# A nanobody against the helical face of a bacterial protein

The binder covers a helical surface of its target, a bacterial conserved domain protein, where acidic side chains lie beside hydrophobic ones.

Target: MLLKDNQELQLIKNSIIEGMLDYIVNDDNPAYTKADVEEFDRILEEHLLALSKTENKNSAMKCVKMTVIKLNQLNQKAGEELIETDQREGICEYIIKAGVLLGFNNENEDITEEWREW

Starting nanobody: QVKLEESGGGLVQAGGSLRLSCAASERSPSWTAMAWFRQAPGAEREFVAVIGWSLGSTYYADSVKGRFTISRDNAKVTVYLQMNNLKREDTAVYFCAVRLRYTPRLSPEMFAYWGQGTQVTVSS

A model of the two together, with the target as the first chain:
Amino acid sequence: MLLKDNQELQLIKNSIIEGMLDYIVNDDNPAYTKADVEEFDRILEEHLLALSKTENKNSAMKCVKMTVIKLNQLNQKAGEELIETDQREGICEYIIKAGVLLGFNNENEDITEEWREW
Amino acid sequence: QVKLEESGGGLVQAGGSLRLSCAASERSPSWTAMAWFRQAPGAEREFVAVIGWSLGSTYYADSVKGRFTISRDNAKVTVYLQMNNLKREDTAVYFCAVRLRYTPRLSPEMFAYWGQGTQVTVSS
Repeated sequence: MLLKDNQELQLIKNSIIEGMLDYIVNDDNPAYTKADVEEFDRILEEHLLALSKTENKNSAMKCVKMTVIKLNQLNQKAGEELIETDQREGICEYIIKAGVLLGFNNENEDITEEWREW
Repeated sequence: QVKLEESGGGLVQAGGSLRLSCAASERSPSWTAMAWFRQAPGAEREFVAVIGWSLGSTYYADSVKGRFTISRDNAKVTVYLQMNNLKREDTAVYFCAVRLRYTPRLSPEMFAYWGQGTQVTVSS
């Protein structure tokens, strides 16, 4: 089974995206755009593809680092308002779960903490 | 007060099909998803299927994946559950429910409003 086809990962990601899109629709002057949400979606999907090609924990952690750095940059572009507490929790769950499914880390390891700025 | 009313339950032979409906008395912009749960006698209420309000994204319990389809009517606050290839273990009271928070969690405590339930009985 491909990571991109995992229902739980898609449920987590779509839950975050639904909240972002609802914010954009309901705010008079939103801090970020639909294009930012599309880039967010792309970053997480690309993470699953890259992670699936890794063969050991060291290369998997490089994928995690790169994804977190891309999210740092996207959040900075959005004035630090794209990723708030609810998004942070969901993103961390998504990244950690993807690693668990491939056997690289445990559910109790916060493998994103070292690099995230959100 | 919001009321959820399930219909479409009944007695069906194994291998058969049923379509459940859940109609809401009113609409609220705070709703994030609608779901089906079921409860067999002596068991805890278990998740069956969910459809997100904004994206229409769907998720299914492993036990029903490929056999059940959740859908909704965009013009009405109504969700459906098409149940195909029914098995005896699908026998339960089916409840529809509404979620108000954006969360991937599918446990019953995440859902705020519940219908009264409709009985589905699958016979051999």

Numbering is sequential along each chain, with no antibody scheme. The binder's CDR2 and CDR3 loops initially cover a stretch from target Gln7 to Asp22. All structures and outcomes here come from computer prediction, not measurement.

## CDR2 and CDR3 on the helices

Design 1 changes serine 54 to tyrosine, tyrosine 102 to histidine and proline 104 to tryptophan. The serine grazes target Glu18, the old tyrosine meets target Glu18, Gly19 and Asp22, and the proline covers target Leu11 and Ile12. How does it fare against the start?

Result: It is predicted to fare far better and becomes the parent, the base for further substitutions. Binder Tyr54 and His102 hydrogen-bond to target Asp22, while binder Trp104 extends to target Glu89, Gly90 and Glu93. Broader coverage probably helps, though no substitution is tested alone.

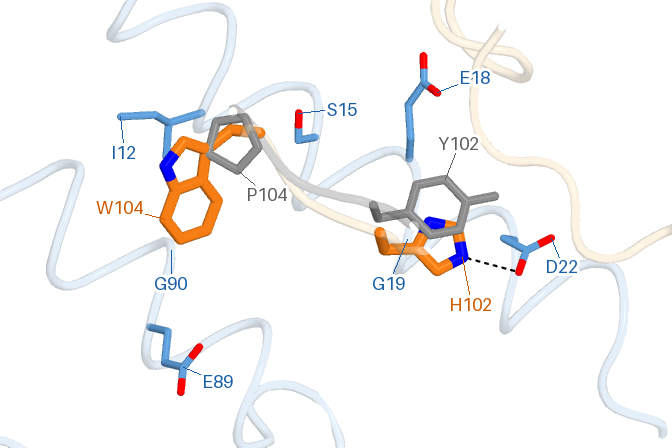
Proline 104 to tryptophan and tyrosine 102 to histidine, with old side chains gray, new ones orange, and target residues including Ile12, Asp22 and Glu89 blue. Throughout, dashed lines are the polar contacts of just the one model drawn; the text counts only contacts that most of the models share.

Design 2 changes tyrosine 54 to arginine and arginine 105 to serine. The tyrosine lies against target Glu18 and Asp22, and the old arginine skims target Glu89. Good or bad for binding?

Result: Neither, by prediction, so the parent stays. Binder Arg54 forms a salt bridge with target Asp22, plausibly replacing the tyrosine's hydrogen bond.

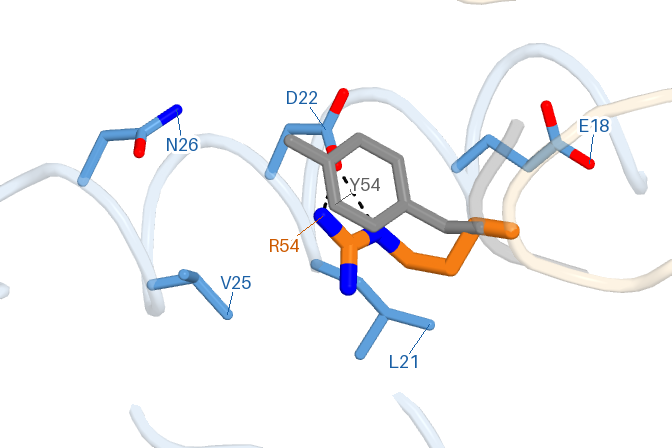
Tyrosine 54 to arginine, beside target Glu18, Leu21 and Asp22.

Design 3 changes tyrosine 54 to histidine and tyrosine 59 to phenylalanine. The first tyrosine hydrogen-bonds to target Asp22, and the second rests on target Gln7, Glu8 and Leu11. What would you expect?

Result: Expect much stronger binding, probably; this becomes the parent. Binder His54 keeps that bond and reaches target Leu21 and Val25, the phenylalanine retains its predecessor's contacts, and binder Arg105 pairs with target Glu89. Either substitution could be responsible.

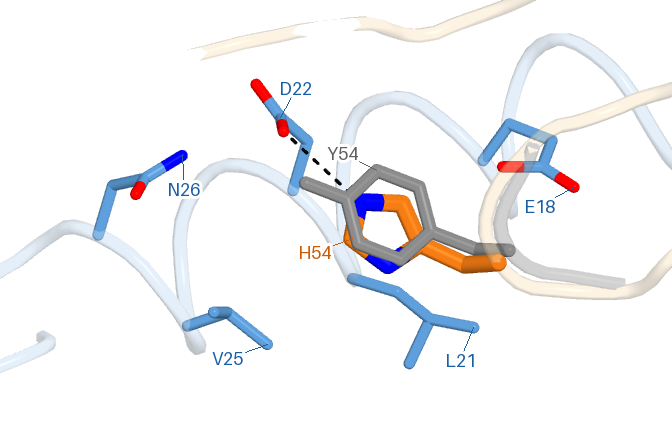
Tyrosine 54 to histidine, beside target Leu21, Asp22 and Val25.

Design 4 changes glycine 52 to histidine and tryptophan 104 to arginine. The glycine brushes target Glu18, and the tryptophan spans target Ile12, Glu89, Gly90 and Glu93. What happens to affinity?

Result: Predicted affinity falls sharply, and the binder cannot be placed reliably. Histidine may crowd the loop, or arginine may be a poor replacement for a broad ring despite the nearby acids.

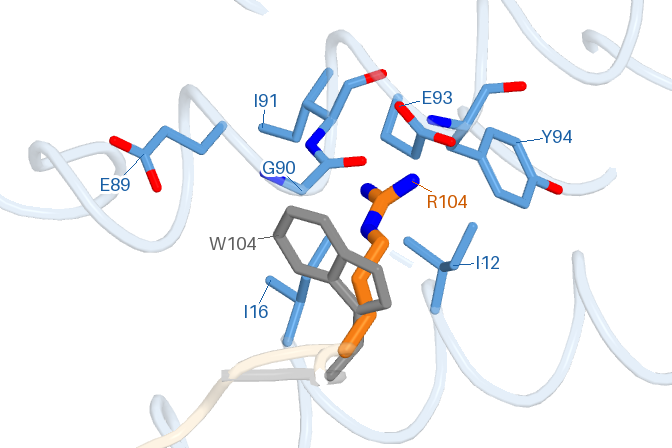
Tryptophan 104 to arginine, overlaid on the parent's pose near target Ile12, Glu89 and Glu93.

Design 5 changes leucine 55 to tyrosine, glycine 56 to serine and threonine 103 to serine. The leucine nestles among target Asn14, Ile17, Glu18 and Leu21, while the others just reach target Glu18 and Ser15, respectively. How does it fare against the parent?

Result: It is predicted to fare far worse. Binder Tyr55 hydrogen-bonds to target Asp22 but leaves target Asn14 and Ile17, and CDR2 loses backbone hydrogen bonds to target Glu18. The substitutions may unseat the loop.

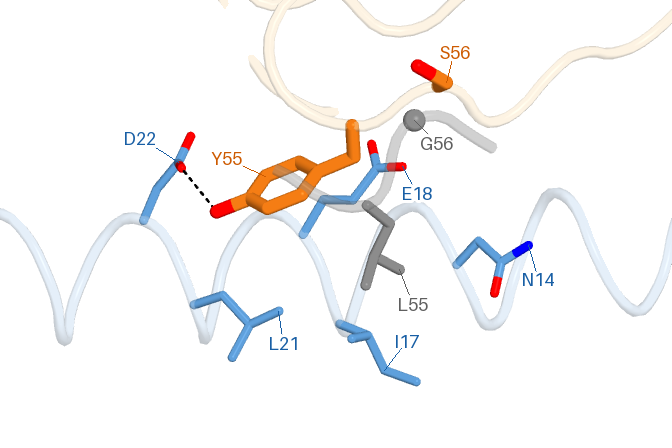
Leucine 55 to tyrosine and glycine 56 to serine, near target Asn14, Ile17 and Glu18.

## The rim and the loop flanks

Design 6 changes glycine 52 to asparagine and arginine 99 to glutamine. The old residues lightly touch target Glu18 and Ser15, respectively. Good or bad for binding?

Result: Neither good nor bad, as modelled, and the parent stays. Binder Asn52 settles against target Glu18 and binder Arg27 pairs with target Asp22, but binder His102 loses its hydrogen bond there. Gains and losses may cancel.

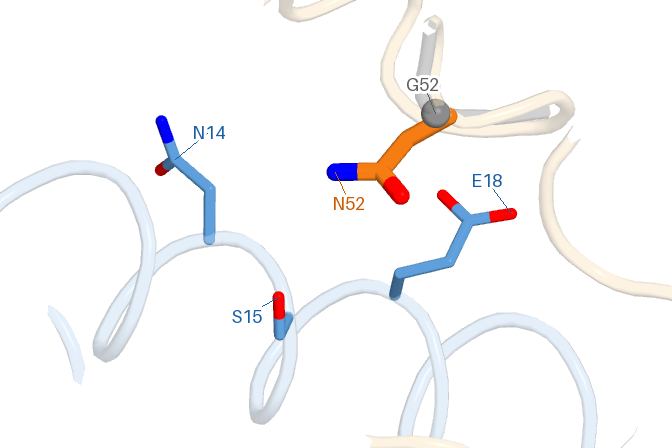
Glycine 52 to asparagine, near target Asn14, Ser15 and Glu18.

Design 7 changes proline 29 to tryptophan in CDR1 and arginine 105 to lysine in CDR3. The proline grazes target Asn26, and the arginine forms a salt bridge with target Glu89. What would you expect?

Result: Expect roughly unchanged binding, so the parent stays. Binder Trp29 gains a backbone hydrogen bond to target Asn26, while the lysine finds no lasting partner. The salt bridge seems either dispensable or compensated.

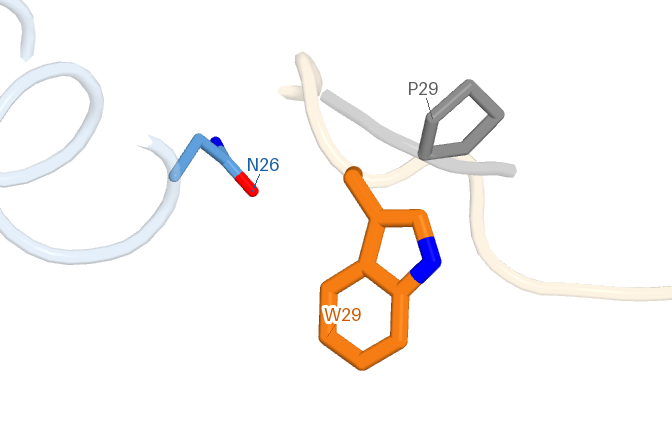
Proline 29 to tryptophan, beside target Asn26.

## Around target Glu18 and Ile12

Design 8 changes glycine 52 to aspartate and leucine 55 to histidine. Both old residues border target Glu18, and the leucine also covers target Asn14, Ile17 and Leu21. What happens to affinity?

Result: Computed affinity drops steeply, with no dependable binding arrangement. Aspartate may repel target Glu18, and polar histidine may suit the leucine's hydrophobic neighbours poorly.

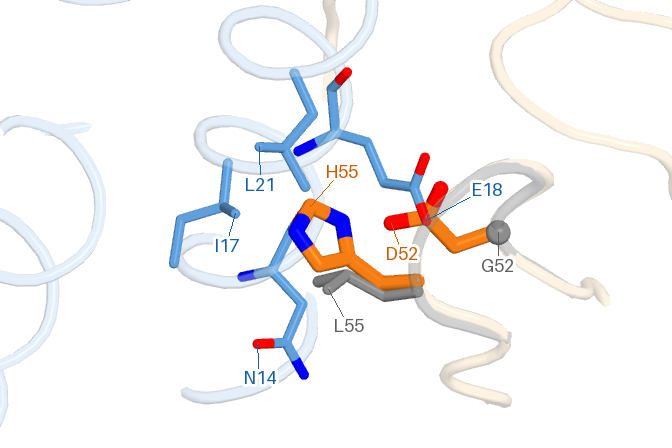
Leucine 55 to histidine and glycine 52 to aspartate, overlaid on the parent's pose near target Ile17, Glu18 and Leu21.

Design 9 changes arginine 99 to aspartate and tryptophan 104 to methionine. The arginine skims target Ser15, and the tryptophan stretches from target Ile12 to Glu93. How does it fare against the parent?

Result: It fares far worse in the prediction. Binder Met104 covers only target Ile12 and Gly90, and the salt bridge to target Glu89 disappears. Reduced coverage and added negative charge near an acidic surface could both contribute.

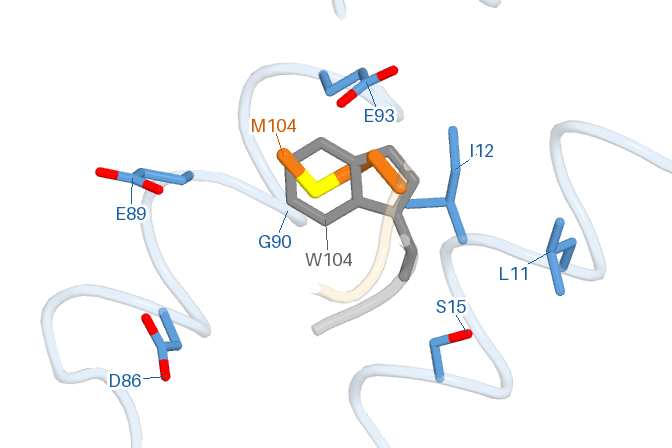
Tryptophan 104 to methionine, among target Ile12, Glu89, Gly90 and Glu93.

Design 10 changes histidine 54 to aspartate and tryptophan 104 to leucine. The histidine contacts target Glu18, Leu21, Asp22 and Val25, and the tryptophan covers the patch around target Ile12 and Gly90. Good or bad for binding?

Result: Very bad, according to the prediction, which yields no trustworthy placement. Aspartate would face the like charge of target Asp22, and leucine may be too small for the tryptophan's patch.

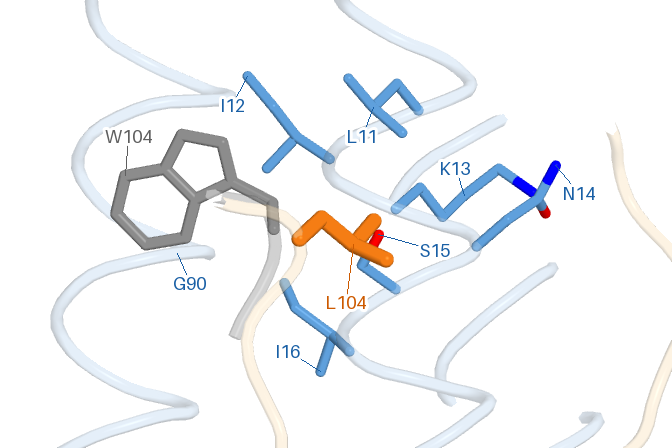
Tryptophan 104 to leucine, overlaid on the parent's pose near target Leu11, Ile12 and Gly90.

## From target Asp22 to Leu11

Design 11 changes serine 30 to threonine and arginine 105 to glycine. The serine, in CDR1, hydrogen-bonds to target Asp22, and the arginine pairs with target Glu89. What would you expect?

Result: Expect much weaker binding, most likely. Neither new residue holds a contact, and CDR2 loses packing against target Leu11, Asn14 and Val25. The missing serine bond or a more flexible CDR3 may matter more than the salt bridge, which design 7 also lacks.

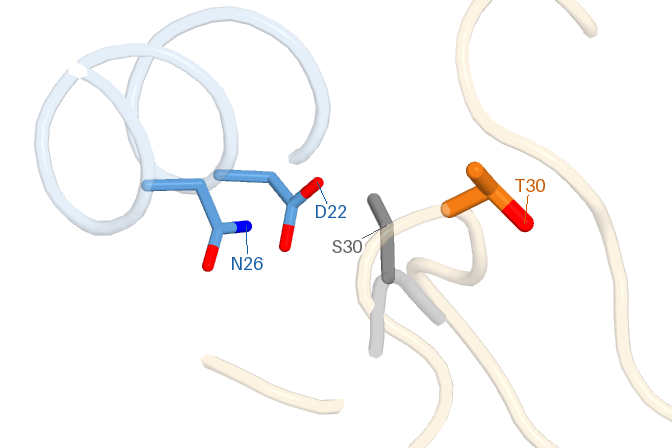
Serine 30 to threonine, near target Asp22 and Asn26.

Design 12 changes tryptophan 53 to arginine and arginine 99 to leucine. The tryptophan makes a backbone hydrogen bond to target Glu18, and the old arginine brushes target Ser15. What happens to affinity?

Result: Predicted affinity falls. Binder Arg53 keeps the backbone bond, but the leucine makes no stable contact. Binder Ser57 leaves target Asn14, and binder His102 loses its bond to target Asp22, suggesting an indirect cost.

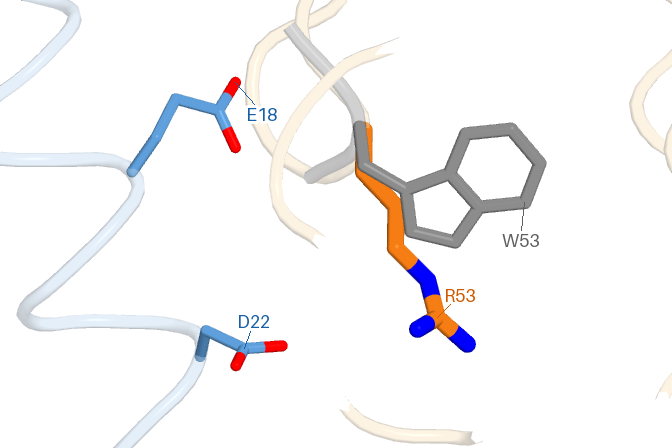
Tryptophan 53 to arginine, near target Glu18 and Asp22.

Design 13 changes tryptophan 53 to arginine and histidine 54 to tyrosine. Both old residues make backbone hydrogen bonds to target Glu18, and the histidine also meets target Leu21, Asp22 and Val25. How does it fare against the parent?

Result: It is predicted to fare better and becomes the parent. Those contacts persist, and binder Tyr54 adds packing against target Glu18. Arginine may complement the acidic surface. Since design 12 shares that arginine, its decline may stem from position 99, or the tyrosine may supply the gain here.

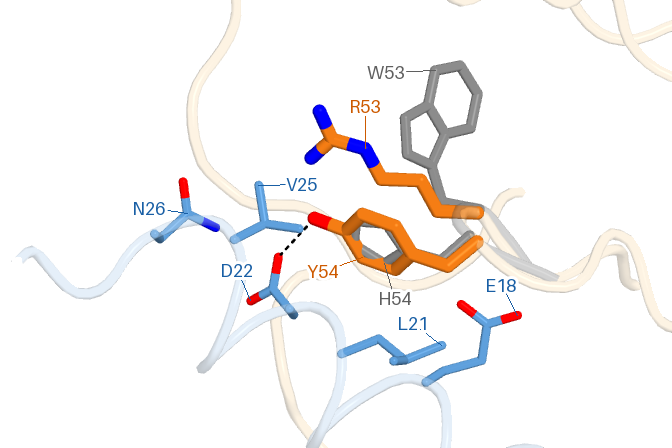
Histidine 54 to tyrosine and tryptophan 53 to arginine, beside target Glu18, Leu21, Asp22 and Val25.

Design 14 changes serine 30 to aspartate and leucine 106 to arginine. The serine hydrogen-bonds to target Asp22, and the leucine, in CDR3, leans on target Leu11. Good or bad for binding?

Result: Bad, by a wide predicted margin. The binder docks differently, with its Arg106 paired to target Asp86 and its Asp30 unengaged. Charge repulsion and the lost hydrophobic contact are both plausible causes.

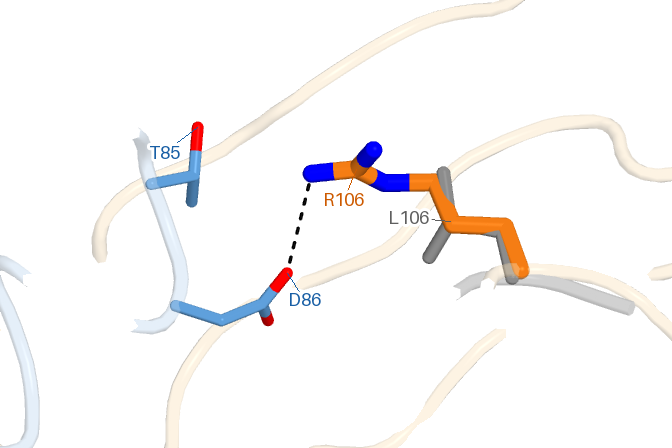
Leucine 106 to arginine near target Thr85 and Asp86, with the parent overlaid on the new pose.

Design 15 changes threonine 32 to phenylalanine and leucine 106 to isoleucine. The threonine, in CDR1, sits against target Asp22, and the leucine against target Leu11. What would you expect?

Result: Expect far weaker binding, probably. The phenylalanine only grazes target Glu18, the isoleucine scarcely reaches target Leu11, and binder Ser30 loses its bond to target Asp22. Extra bulk or altered branching may spoil the fit.

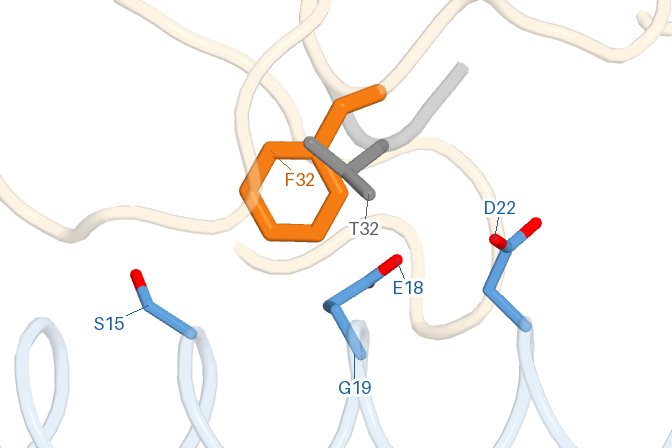
Threonine 32 to phenylalanine, near target Glu18, Gly19 and Asp22.

## The whole interface

Design 13 is the best overall, predicted to bind far better than the start. It carries tryptophan 53 to arginine, serine 54 to tyrosine, tyrosine 59 to phenylalanine, tyrosine 102 to histidine and proline 104 to tryptophan.

Final nanobody: QVKLEESGGGLVQAGGSLRLSCAASERSPSWTAMAWFRQAPGAEREFVAVIGRYLGSTFYADSVKGRFTISRDNAKVTVYLQMNNLKREDTAVYFCAVRLRHTWRLSPEMFAYWGQGTQVTVSS

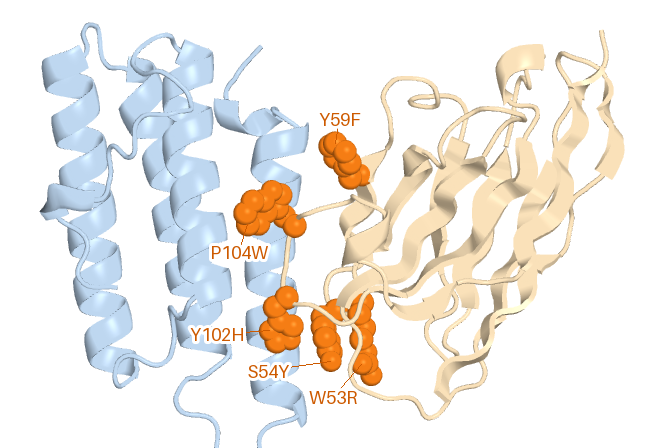
The final complex, with the target pale blue, the binder pale orange and side chains that differ from the start as orange spheres.

Because substitutions come in groups, preferences at single positions are inferences. The predictions favor a CDR2 backbone seated against target Glu18, with a hydrogen-bonding ring at binder position 54 and leucine at 55. Target Asp22 takes hydrogen bonds from binder Ser30, Tyr54 and His102, with the binder's small Thr32 alongside. A broad tryptophan at binder position 104 suits the patch around target Ile12 and Gly90, while the binder's hydrophobic Phe59 and Leu106 cover target Leu11.

The predictions disfavor designs that bring aspartate to this acidic face, replace binder Ser30, Leu55, Trp104 or Leu106, or put bulky rings at binder positions 32 or 52. They favor keeping close packing and the CDR2 backbone bonds over trading them for a new salt bridge or hydrogen bond.